Side-Chain Changes in a Minibinder for Usherin

The target is a fibronectin type-III domain of human usherin. Its binding site is a patch of beta strands and adjoining loops, which offers both nonpolar side chains and backbone groups available for hydrogen bonding.

Target sequence: GVPAPKAHSYSPDSFNVSWTEPEYPNGVITSYGLYLDGILIHNSSELSYRAYGFAPWSLHSFRVQACTAKGCALGPLVENRTLEAPPE

Starting binder, 91 residues: SKKQALKILKQMRNDILRFAKKVKNARDFLKLLKKARNAGRTIVVQNKEYFSKKEVRAMRKMLRKIRRAMKNDKLLRKMMKEVKKAAAKLQ

Two binder helices cover the site. On the first, Ile8, Gln11, Met12, Asp15 and Phe19 lie along the target from Gly38 to Asn43. The second uses residues from Lys35 to Gln46 to reach the target's Asp37, Ile39, Ile41 and His60 and the stretch from Tyr49 to Gly53. All structures and shifts in binding described here are computed, not measured. Each design makes one change to the current lead, the best design so far.

The first change is D15V, and its predicted effect is a looser hold on the target. Asp15, on the first helix, forms a hydrogen bond to the backbone of the target's Leu40. A valine side chain cannot make this bond, which may be why the variant has no reliable placement on the target.

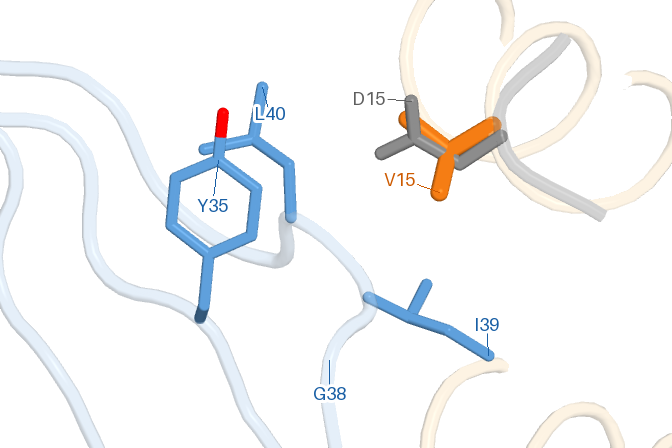
D15V beside target Tyr35, Gly38, Ile39 and Leu40, with the old side chain gray, the new one orange and target residues blue. Only one of the repeated predictions is pictured each time, with dashes for its possible hydrogen bonds; a bond that most other predictions lack is treated as absent in the text.

By the model's reckoning, the Q46W variant is a weaker binder than the starting design. Gln46, on the second helix, rests against target Tyr49 and Tyr52 and hydrogen-bonds to the backbone of Arg50. Tryptophan leaves the binding geometry uncertain, perhaps because its large ring suits this polar contact poorly.

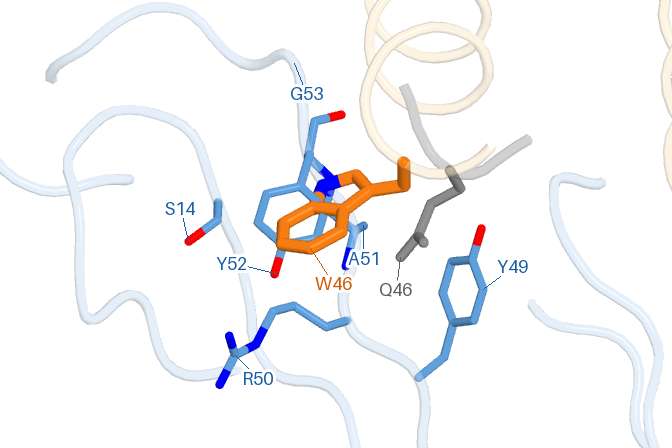
Q46W laid onto the earlier design's pose, near target Tyr49, Arg50 and Tyr52.

When D15K is modeled, the complex is destabilized, and no dependable arrangement emerges. Lysine is longer than aspartate and cannot accept a hydrogen bond through its side chain, so it probably fails to replace the link to the target's Leu40 backbone.

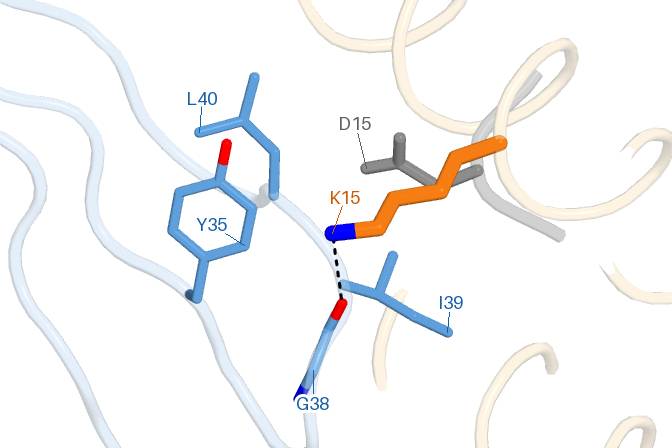
D15K beside target Gly38, Ile39 and Leu40.

Were the binder to take on F19N, the expected result would be a loss of binding strength. Phe19, on the first helix, covers target Gly38 and Ile39. The variant's contacts are uncertain, but a small polar amide would presumably shield this patch less well than an aromatic ring.

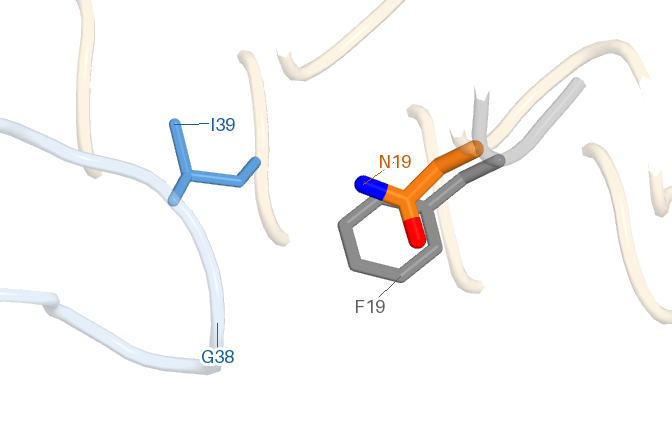
F19N beside target Gly38 and Ile39.

With R41V, the computed hold on the target is looser. Arg41, on the second helix, lies against the target's loop residue Gly53 and hydrogen-bonds to its backbone. Valine has neither the reach nor the donor groups, a likely reason this design cannot be placed with confidence. The starting design remains the current lead.

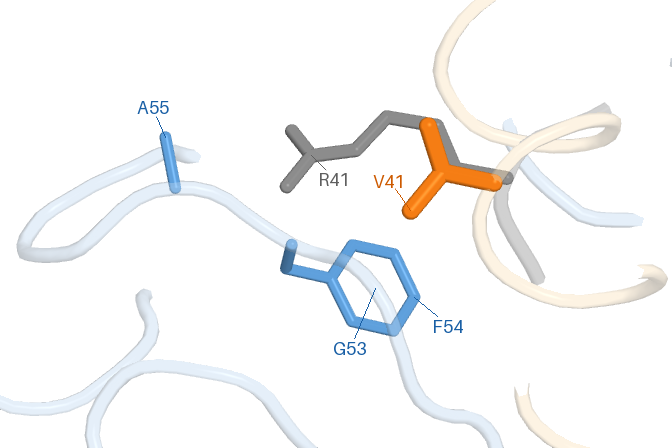
R41V laid onto the earlier design's pose, near target Gly53, Phe54 and Ala55.

The model rates the N38T variant a far stronger binder than the current lead. Asn38, on the second helix, touches target His60, while threonine touches both His60 and Phe54. Its methyl group plausibly suits these aromatic neighbors. The binder's Thr42 also shifts, giving up target Ala51 and a bond to the Tyr52 backbone to lie against Tyr52 and Phe54. N38T is carried forward.

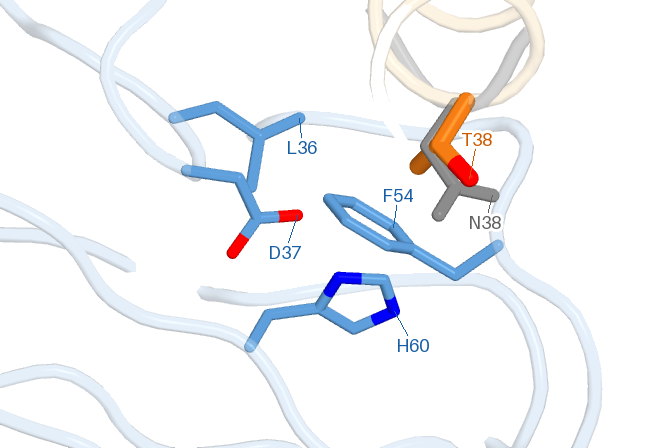
N38T beside target Leu36, Asp37, Phe54 and His60.

Modeling Q46N gives a more stable complex. In the current lead, Gln46 hydrogen-bonds to target Tyr49 and the Arg50 backbone. Asparagine, shorter by one carbon, keeps both bonds and trades packing against Tyr52 for a bond to its backbone. The binder's Thr42 regains its own bond to that backbone while losing its packing against Tyr52 and Phe54, and binder Phe19 gains contact with target Ile39. The shorter amide seems to fit the strand better, and this design becomes the current lead.

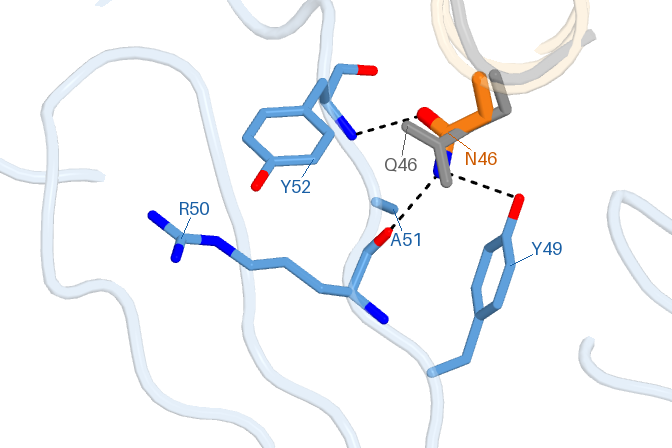
Q46N beside target Tyr49, Arg50, Ala51 and Tyr52.

Adopting T42V would bring a large predicted loss of binding. Thr42, on the second helix, touches target Ile41 and bonds to the Tyr52 backbone. Valine has nearly the same shape but no hydroxyl, and it yields no trustworthy complex, which suggests that the hydroxyl matters.

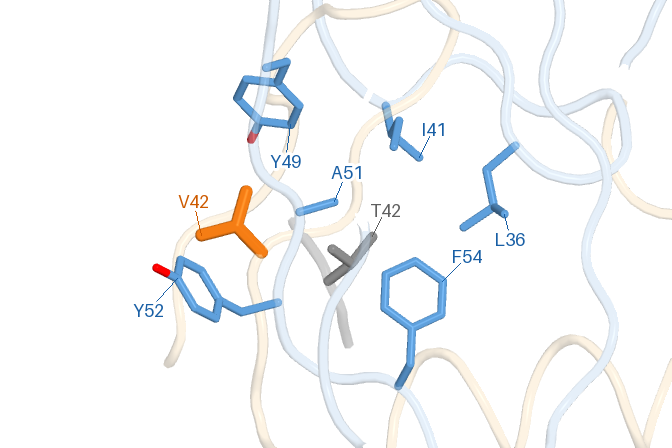
T42V laid onto the earlier design's pose, near target Ile41, Tyr52 and Phe54.

The change D15Q loosens the binder's predicted hold. Like aspartate, glutamine touches target Ile39 and bonds to the Leu40 backbone, and it adds a bond to the Gly38 backbone. However, binder Ile8 loses target Asn43, and binder Phe19 loses Gly38 and Ile39. The longer side chain may gain its extra bond at the expense of packing along the helix.

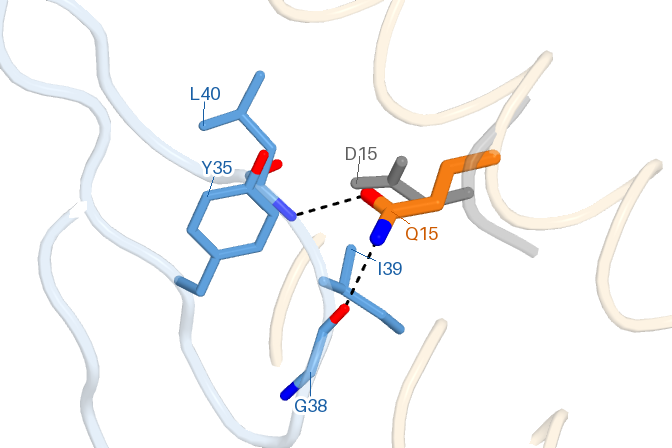
D15Q beside target Gly38, Ile39 and Leu40.

As the model reckons it, the I16V variant binds more strongly than the current lead. Ile16, on the first helix, only grazes target Ile39, whereas valine sits firmly against it. Removing a carbon may let the helix settle more snugly. I16V is kept, joining N38T and Q46N.

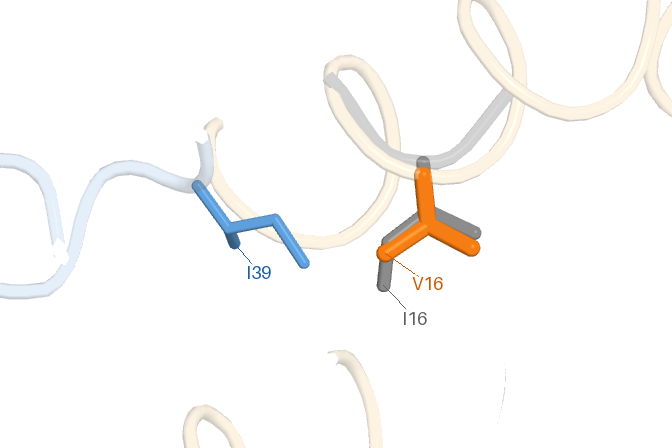
I16V beside target Ile39.

When D15Q is modeled again, now alongside Val16, the complex is greatly destabilized. Gln15 again adds the bond to target Gly38, while Phe19 loses the same contacts and binder Ile8 exchanges target Asn43 for Leu40. Disturbed packing remains the likely cost, though the contacts do not explain why the penalty is larger here.

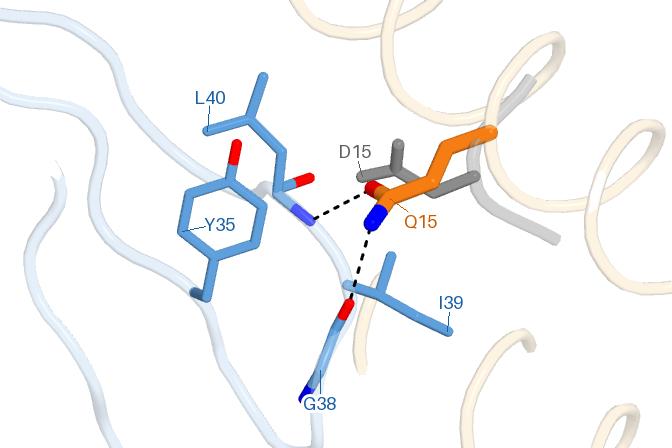
D15Q with target Tyr35, Gly38, Ile39 and Leu40.

Were the binder to carry R41N, predicted binding would fall sharply. The variant has no well-defined position on the target. Asparagine can donate hydrogen bonds, but like valine it is probably too short to reach target Gly53 as arginine does.

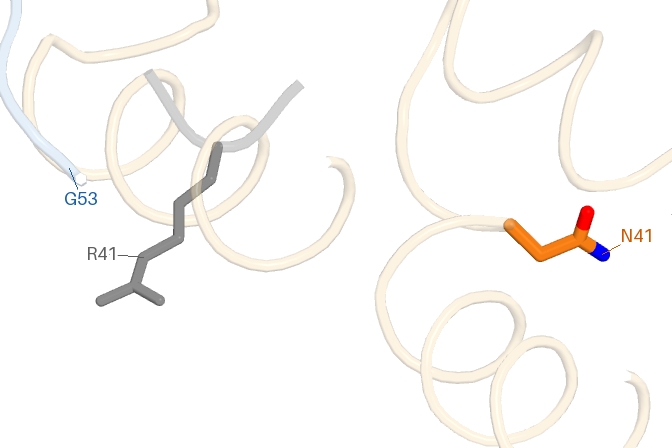
R41N laid onto the earlier design's pose, near target Gly53.

For V16W, the computed effect is a much looser hold. Val16 fits against target Ile39, while the tryptophan variant cannot be reliably positioned. Since valine also outperforms isoleucine, space here appears to be limited.

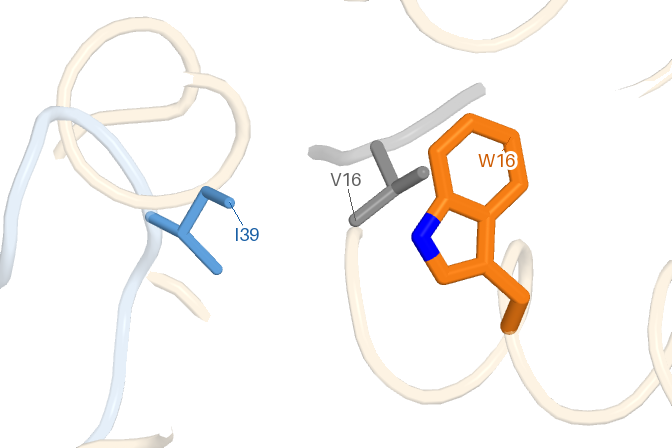
V16W laid onto the earlier design's pose, near target Ile39.

By the model's estimate, the V45L variant is a weaker binder than the current lead. Val45, on the second helix, touches target Tyr52 and Gly53, but leucine keeps only Tyr52. Valine branches closer to the backbone, and that compact shape may match this surface better.

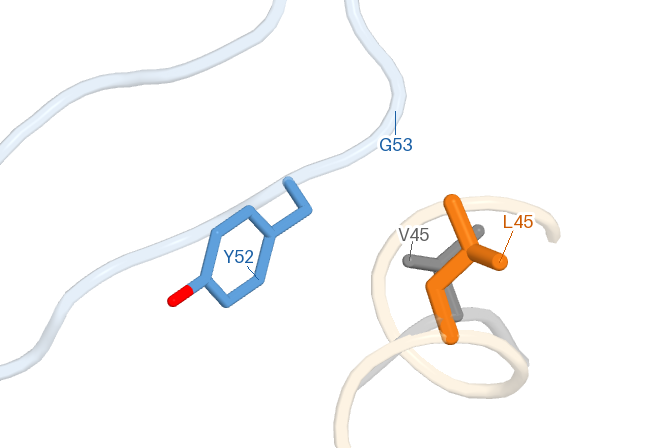
V45L beside target Tyr52 and Gly53.

With N46Y modeled, the complex is strongly destabilized and its geometry becomes uncertain. Asn46 touches target Tyr49 and Ala51 and hydrogen-bonds to Tyr49 and the backbones of Arg50 and Tyr52. Tyrosine, like tryptophan earlier, is probably too bulky to reproduce the bonds of an amide.

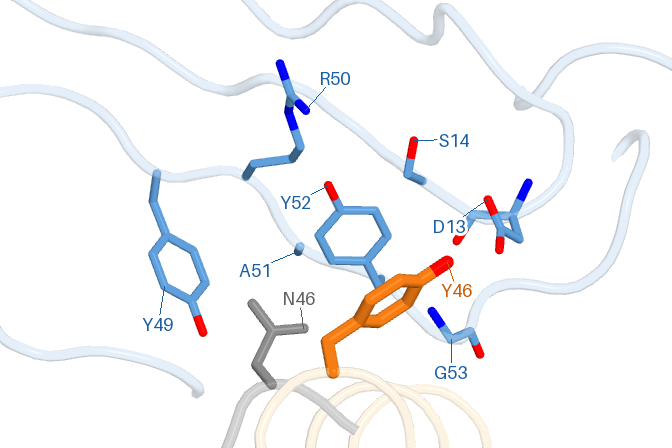
N46Y laid onto the earlier design's pose, near target Tyr49, Arg50, Ala51 and Tyr52.

Taking on A39M would be expected to weaken binding greatly. Ala39, on the second helix, sits directly against target Ile39. Methionine gives no convincing bound arrangement, possibly because its longer side chain holds the two surfaces apart.

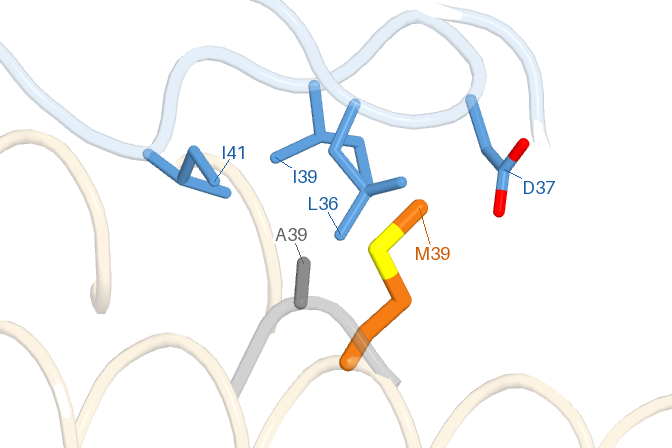
A39M beside target Leu36, Asp37, Ile39 and Ile41.

The change T42V, now made with Val16 present, leaves the predicted hold far looser. Here Thr42 touches target Ile41 and Phe54 and bonds to the Tyr52 backbone. The valine variant again lacks a reliable placement, supporting the inference that shape alone cannot stand in for the hydroxyl.

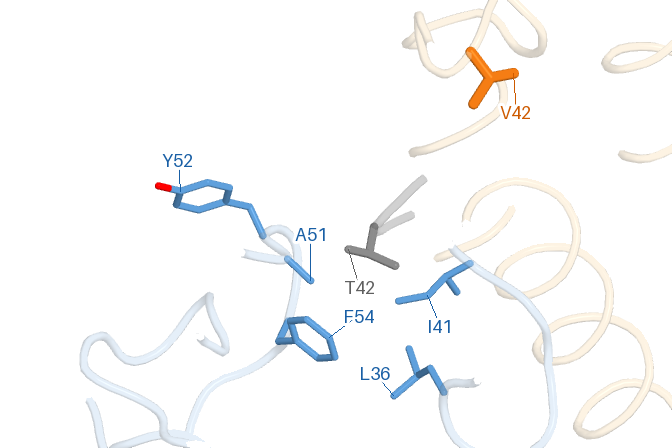
T42V laid onto the earlier design's pose, near target Ile41, Tyr52 and Phe54.

The best design overall carries I16V, N38T and Q46N. It is predicted to bind far better than the starting design, and its interface is modeled with confidence.

Final sequence: SKKQALKILKQMRNDVLRFAKKVKNARDFLKLLKKARTAGRTIVVNNKEYFSKKEVRAMRKMLRKIRRAMKNDKLLRKMMKEVKKAAAKLQ

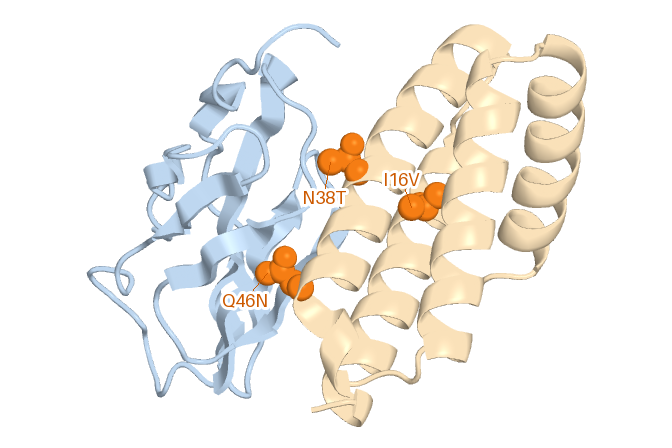
The whole final complex, with the target pale blue, the binder pale orange and side chains that differ from the start as orange spheres.

The predictions favor a binder that hydrogen-bonds to this target's backbone through side chains of well-matched length. Binder Asp15 pairs with target Leu40, Arg41 with Gly53, Thr42 with Tyr52, and Asn46 with Arg50 and Tyr52. These positions appear to want, respectively, a short acceptor, a long donor, a hydroxyl and a short amide.

Around these bonds, the predictions favor close packing. Binder Val16, Ala39 and the aromatic Phe19 gather around target Ile39, Thr38 meets target Phe54 and His60, and Val45 meets target Tyr52 and Gly53. The binder's Ile8, Gln11, Met12, Lys35 and Ile43 also make contact, but their preferences are untested. The changes to avoid are added bulk at binder positions 16, 39, 45 and 46, a small polar residue at 19, a short side chain at 41, loss of the hydroxyl at 42, and replacement of Asp15, even where that offers an extra hydrogen bond.